Student: The target is a glyoxalase/bleomycin resistance/dioxygenase family protein from Mageeibacillus indolicus.

Target sequence: MNMKPIVLDAIVLDSPDVRLLTEFYARLLSWKIDFINDETCGRVSSPNGGCKILIQLNKIYERPIWPEQKQSQQQQAHLDFELQNQEEMKIAIQHALGCGATMAKEQFGYNKSKQAYSWVTLIDPVGHPFCFVIW

Starting nanobody sequence: QVQLVESGGGLVQPGRSLRLSCAASGYTDTILYMAWYRQAPGKQRELVASILVDDWTYYADSVKGRFTISRDNGKNTVYLQMNSLKPEDTAVYYCNVNGEDYWGQGTQVTVSS

Folding the sequences together gives this model.
């Protein structure tokens, strides 16, 4: 059986509060809210297309701990959002904090030879880590 | 318990300088991000400057060139050197750690002739 290439449509994130996290990513990324079902799910998409982010209700949600610790809820995946330069990253960090993110307590993305950050890790309002990256 | 203690405010004439300090205590981990915000009466709190532990800094346009943020990593202390002060710099200044929604009492800066 030959399978045609399958499209990756979306990444799904768990949340104890679907509206909170859906609105967060819409504001963070300047993306559109496609829908919010306050009880079950929400979706945001880029005006430029591409993979979407869905938010799925988890009524028994446990906040992940990052960096990882034994015997705690660990993140299994995270999102990287690409930026173009250090000034854009500085602006994006302040924007994210204003939206309700926090800085992760550990930062591993400092590049000593460039005296600059190649990535910065933040924590979304429900504890998912995400990064702004410059590749 | 986390504590943020701002100091160094005062009444000064336009064109003068002040140096603010903020000591953060009660943190078990190294603090990597520190910032100064300010709030004038009737206005929203606004970001003034921020710094990561590696001297990676950001400044609001209204203060760029006049204010300098710095930190003492050994003491979890952040500073704001405010030069060429203007009446519009009058506000209560607050420090912030990691963008968290926790604030101290702040320190009043008043720039008036």
């Amino acid at each position: 059986m030959n399978m045609k290439p399958i499209v990756l449509d979306a990444i799904v994130l768990d949340s104890p509060d679907v509206r909170l996290l859906t609105e967060f990513y819409a504001r963070l990324l300047s993306w559109k809210i496609d829908f919010i079902n306050d009880e079950t799910c929400g979706r945001v998409s880029s005006p430029n297309g591409g993979c979407k982010i869905l938010i799925q209700l988890n009524k028994i949600y446990e906040r992940p701990i990052w960096p990882e610790q034994k015997q705690s809820q660990q993140q299994q995946a995270h999102l990287d959002f690409e930026l173009q330069n250090q000034e854009e990253m500085k602006i994006a960090i302040q924007h994210a904090l204003g939206c309700g993110a926090t800085m992760a307590k550990e930062q591993f993305g400092y590049n000593k030879s460039k005296q600059a950050y190649s990535w910065v890790t933040l924590i979304d309002p429900v504890g998912h880590p995400f990064c702004f990256v410059i590749w | 318990q986390v504590q943020l203690v701002e100091s160094g405010g005062g009444l000064v004439q336009p064109g003068r300088s002040l140096r603010l300090s903020c000591a953060a205590s009660g943190y078990t981990d190294t603090i990597l991000y520190m910032a100064w915000y300010r709030q004038a009466p009737g206005k929203q709190r606004e970001l003034v400057a921020s710094i990561l532990v590696d001297d990676w800094t950001y400044y609001a346009d209204s203060v760029k060139g006049r204010f300098t943020i710095s930190r003492d990593n050994g003491k979890n202390t952040v500073y704001l050197q405010m030069n060429s002060l203007k009446p519009e710099d009058t506000a209560v200044y607050y420090c912030n750690v990691n963008g968290e929604d926790y604030w101290g009492q702040g320190t009043q800066v008043t720039v008036s002739s």

Tutor: All structures and binding outcomes here come from predictions of the interface and its quality, with no experiment behind them.

Student: The first mutant is W56F. In the binder's CDR2, W56 hydrogen-bonds to target Q86 and rests against Q86, M89, K90, I93 and Y117. What happens?

Tutor: It is predicted to bind more tightly and becomes the current lead. The pose shifts, placing F56 against target K90, I91 and Q94, while binder Y33 loses its hydrogen bond to target Q94. The smaller ring may let the binder settle better against this helix.

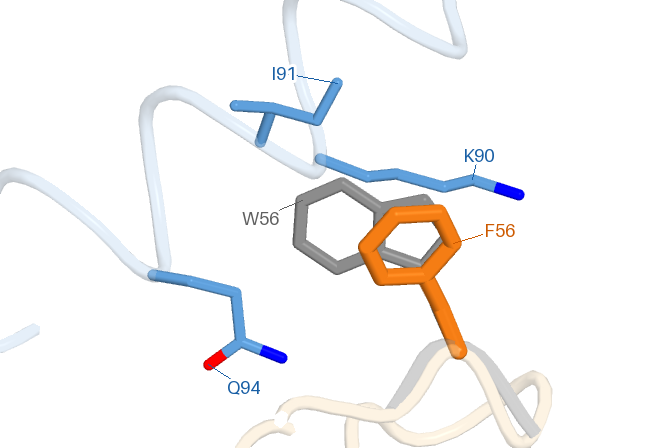
W56F near target K90, I91 and Q94, with the old binder overlaid on the new pose (old side chain gray, new orange, target residues blue). Only one of the repeated predictions is pictured each time, with dashes for its possible hydrogen bonds; only those that persist from model to model count as bonds in the text.

Student: Binder D54 now lies against target K90 and forms a salt bridge with it. What about D54N?

Tutor: The predicted effect is strongly negative, and no reliable pose emerges. Asparagine is similar in size but neutral, so this arrangement probably depends on pairing a negative charge with the lysine.

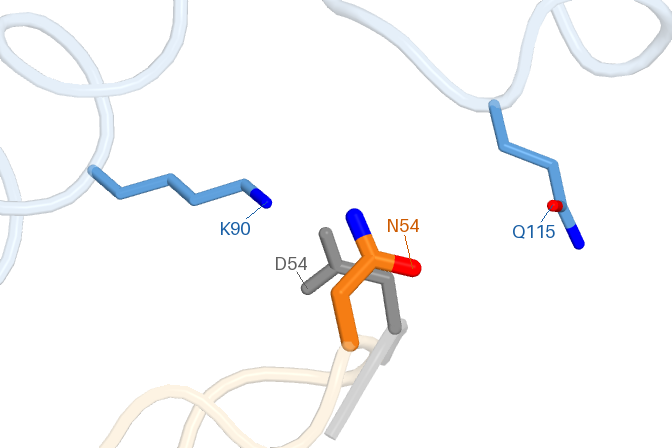
D54N with target K90 and Q115.

Student: And L52K? That binder leucine contacts target K90 and Q94.

Tutor: It is heavily disfavored by the calculation, which cannot place the binder with confidence. A positive charge beside target K90 would plausibly be repelled.

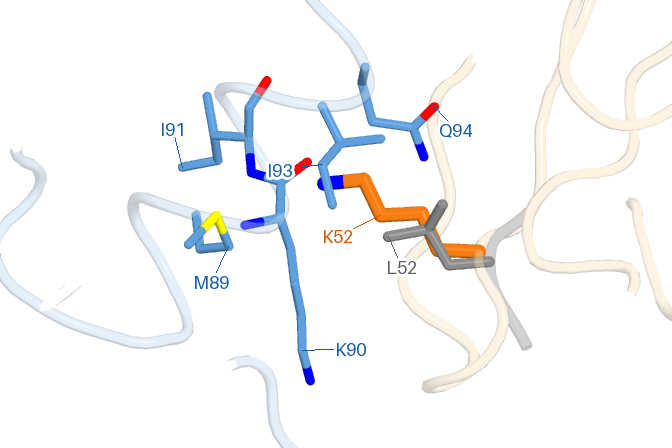
L52K overlaid on the earlier pose, with target M89, K90, I91, I93 and Q94.

Student: In CDR1, L32 leans on target M103, Q107 and Y110. How does L32A fare?

Tutor: The modelled interaction gets stronger, making L32A/W56F the current lead. A32 only grazes target A104, K105 and Q107, but the pose shifts again. Binder Y33 regains its hydrogen bond to target Q94 and its contact with M103, and framework L47 meets Q94 again, while binder L52 and D54 give up packing against K90. Removing bulk may allow this better seating.

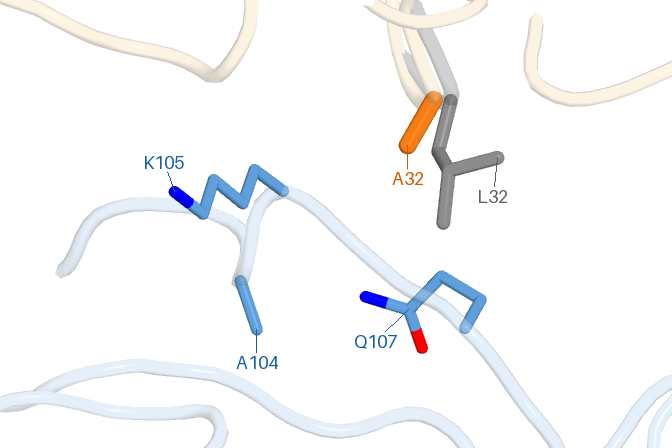
L32A near target A104, K105 and Q107, with the old binder overlaid on the new pose.

Student: Binder L52 now sits against target M103 and Y117. What does L52Y do?

Tutor: This substitution is predicted to weaken binding greatly. No convincing pose remains, perhaps because the large, rigid ring cannot fit the space that leucine occupies.

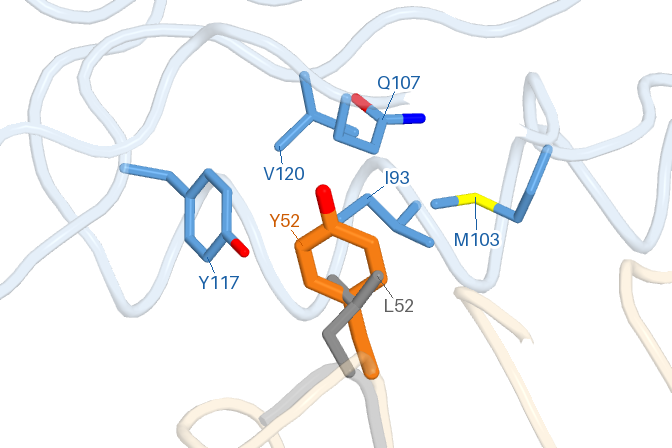
L52Y with target I93, M103, Q107, Y117 and V120.

Student: What about F56H, where the binder's phenylalanine touches target M89, K90, I93 and Y117?

Tutor: The modelled interaction gets much weaker, and the binder's placement becomes uncertain. Histidine is smaller and more polar than phenylalanine or tryptophan, and likely suits this largely hydrophobic patch poorly.

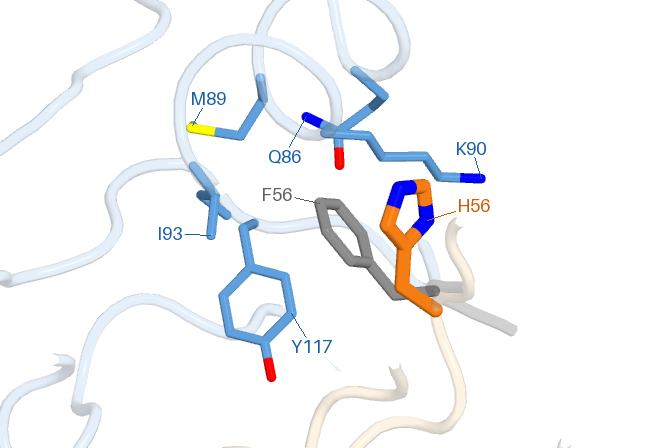
F56H overlaid on the earlier pose, with target Q86, M89, K90, I93 and Y117.

Student: Binder V53 only brushes target Y117. How does V53M compare?

Tutor: It is predicted to bind more weakly. M53 reaches target Y110, binder D54 gains a salt bridge to K90, and binder L52 trades Y117 for K90 and I93. However, target Q94 loses its hydrogen bond with binder Y33 and its packing with L47, which may outweigh those gains.

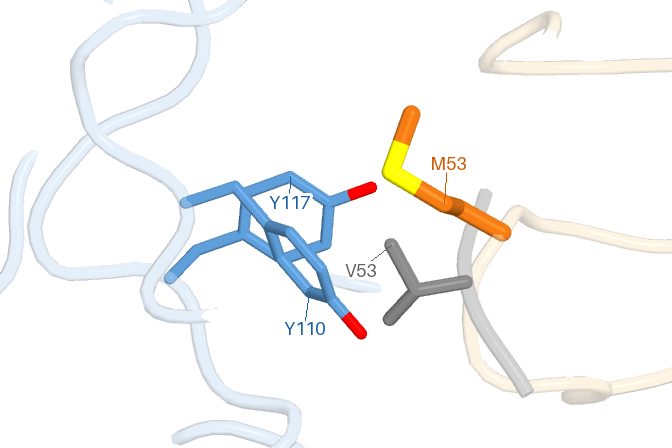
V53M with target Y110 and Y117.

Student: In CDR3, N98 rests against target M103, and their backbones share a hydrogen bond. What follows from N98D?

Tutor: The calculation strongly disfavors it and yields no dependable pose. Since the shape hardly changes, the negative charge is the likely problem, perhaps because it is costly to shield from water beside methionine.

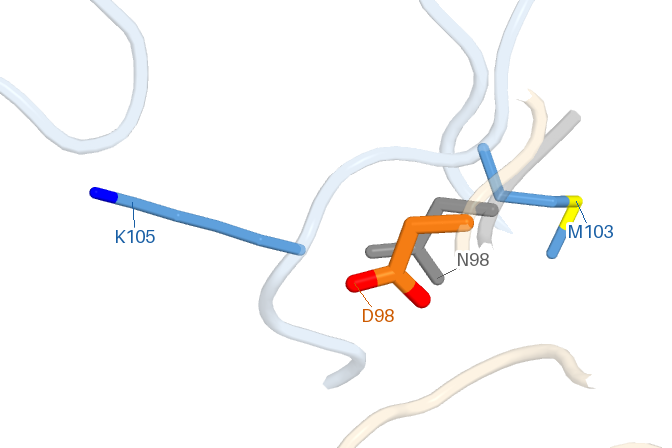
N98D overlaid on the earlier pose, with target M103 and K105.

Student: And E100N? That binder glutamate makes only glancing contact with target T102.

Tutor: The predicted effect is negative. N100 touches T102 just as lightly, and binder F56 loses contact with target I93. These contacts do not clearly explain the result.

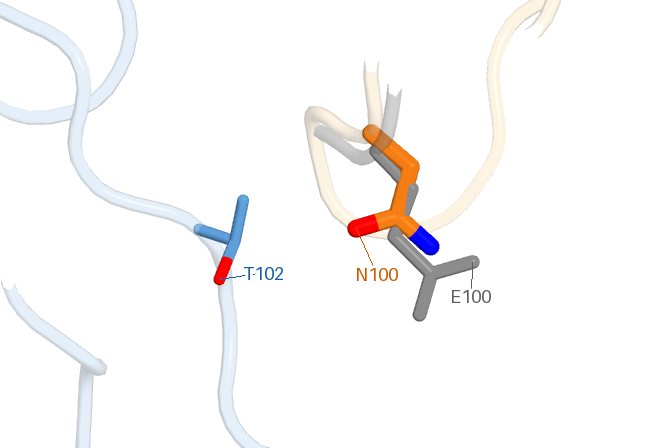
E100N with target T102.

Student: What if binder V53, still just skimming target Y117, takes the substitution V53L?

Tutor: That is predicted to weaken binding. Leucine makes the same marginal contact, while binder F56 loses target I93. As with methionine, a larger side chain seems unhelpful here.

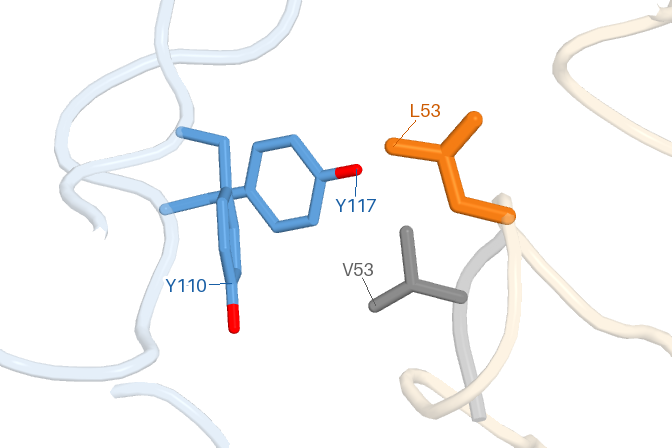
V53L with target Y110 and Y117.

Student: Binder S50, in CDR2, hydrogen-bonds to target Q94. What does S50M give?

Tutor: This mutant is predicted to bind far more weakly. Methionine reaches target I93 but cannot replace serine's hydrogen bond. Binder Y33 also loses its bond to Q94, and F56 its contact with I93. The longer, nonpolar side chain probably disrupts the polar network around Q94.

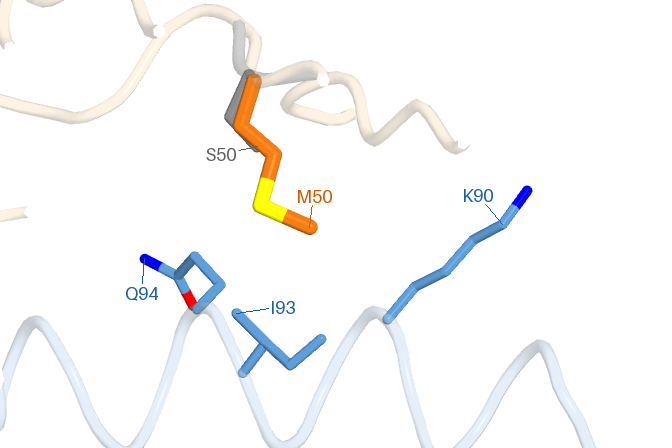
S50M with target K90, I93 and Q94.

Student: How about N98G, at the binder asparagine that packs against target M103 and bonds to its backbone?

Tutor: The predicted effect is large and negative, leaving no trustworthy pose. Glycine could in principle keep a backbone hydrogen bond, so lost side-chain packing or added loop flexibility may be responsible.

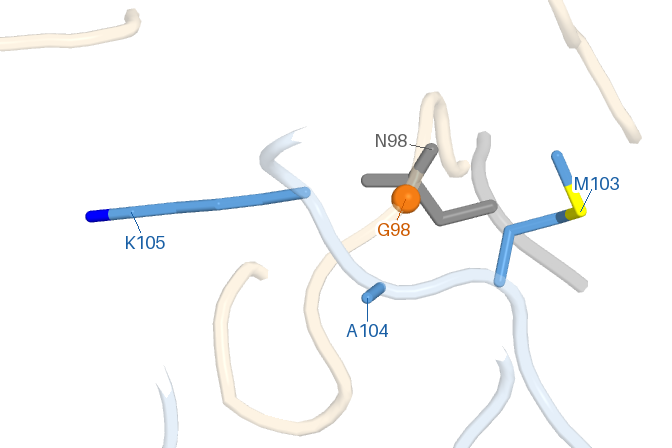
N98G with target M103, A104 and K105.

Student: And N98R, starting from those same contacts with target M103?

Tutor: The modelled interaction gets weaker, though less severely than with aspartate or glycine. R98 keeps both the backbone bond and the packing with M103, and adds contact with target K105. Bringing two positive charges together may cost more than that contact provides.

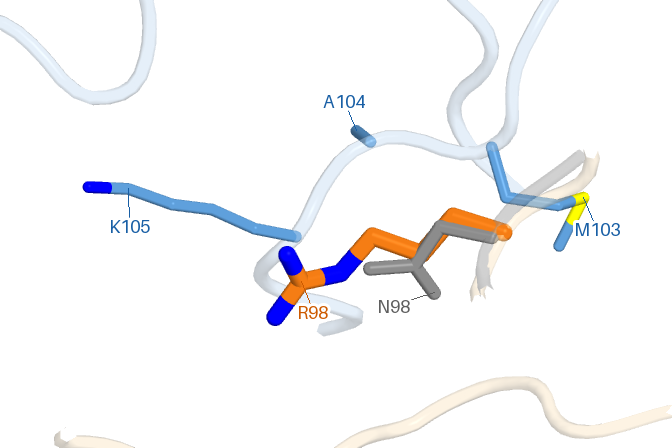
N98R with target M103, A104 and K105.

Student: V53G removes the binder side chain that lightly touches target Y117. What is the result?

Tutor: It is favored by the calculation, so L32A/V53G/W56F becomes the current lead. G53 still hardly meets Y117, but neighboring binder L52 gains contact with target V120. Glycine may let CDR2 adjust in a way the bulkier residues do not. Binder F56 loses target I93 here too, so that loss alone is unlikely to explain the earlier setbacks.

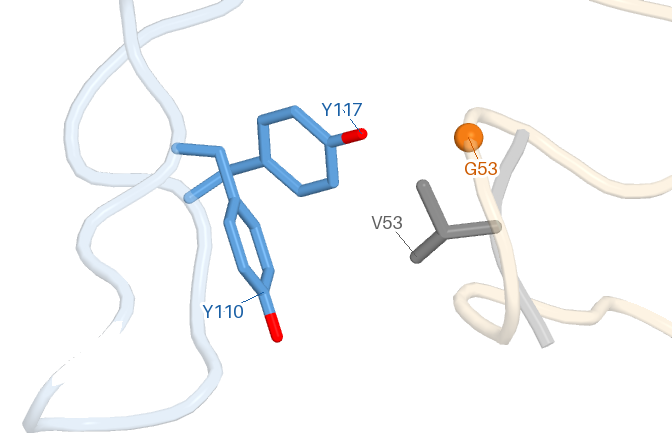
V53G with target Y110 and Y117.

Student: Binder L52 now nestles against target M103, Y117 and V120. What about L52I?

Tutor: The mutant is predicted to bind more weakly. Isoleucine keeps M103 and Y117 but misses V120. Together with the lysine and tyrosine results, this suggests that leucine's shape matters as well as its hydrophobicity.

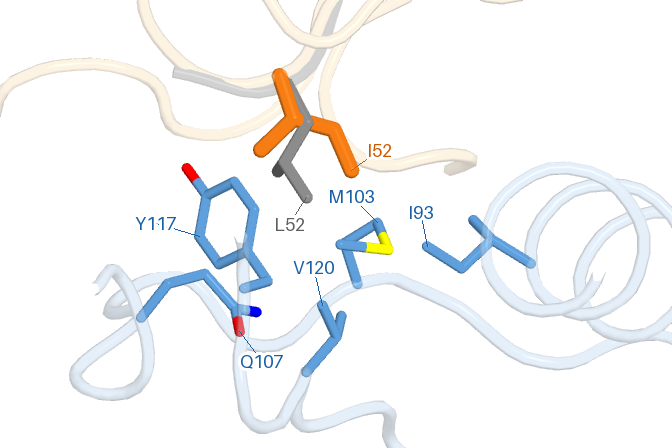
L52I with target I93, M103, Q107, Y117 and V120.

Student: Which design comes out best overall?

Tutor: L32A/V53G/W56F is predicted to bind much more tightly than the starting nanobody, although confidence in its modelled interface is only moderate.

Its sequence: QVQLVESGGGLVQPGRSLRLSCAASGYTDTIAYMAWYRQAPGKQRELVASILGDDFTYYADSVKGRFTISRDNGKNTVYLQMNSLKPEDTAVYYCNVNGEDYWGQGTQVTVSS

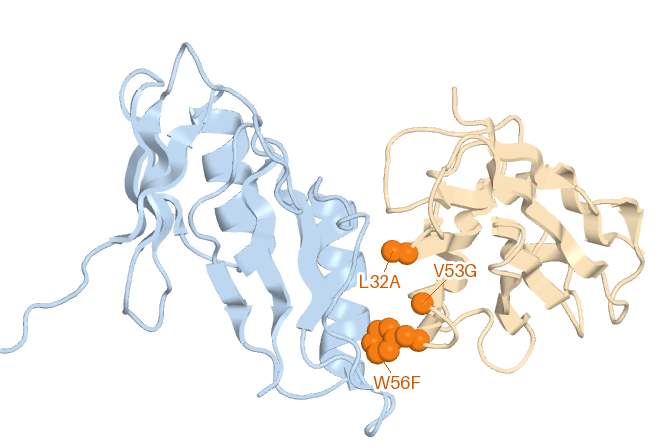
The final complex, with the target pale blue, the binder pale orange and side chains that differ from the start as orange spheres.

Student: What does this target want from a binder?

Tutor: The predictions favor hydrogen bonds to target Q94 from binder Y33 and a small, polar S50, with binder L47 and Y58 packed alongside and the T57 backbone bonded to target K90. For hydrophobic packing, they favor leucine at binder position 52 against target M103, Y117 and V120, and phenylalanine at 56 against Q86, M89, K90 and Y117. At binder position 98, neutral asparagine does best among the residues tried, pairing backbones with target M103.

Small residues are favored at binder positions 32 and 53, apparently because they let other residues fit better. The calculations argue against extra bulk at 50 and 53, lysine, tyrosine or isoleucine at 52, histidine at 56, and charge or glycine at 98. They also favor keeping the binder's acidic D54 and E100, though the evidence for D54 comes from an earlier pose and the role of E100 is unexplained.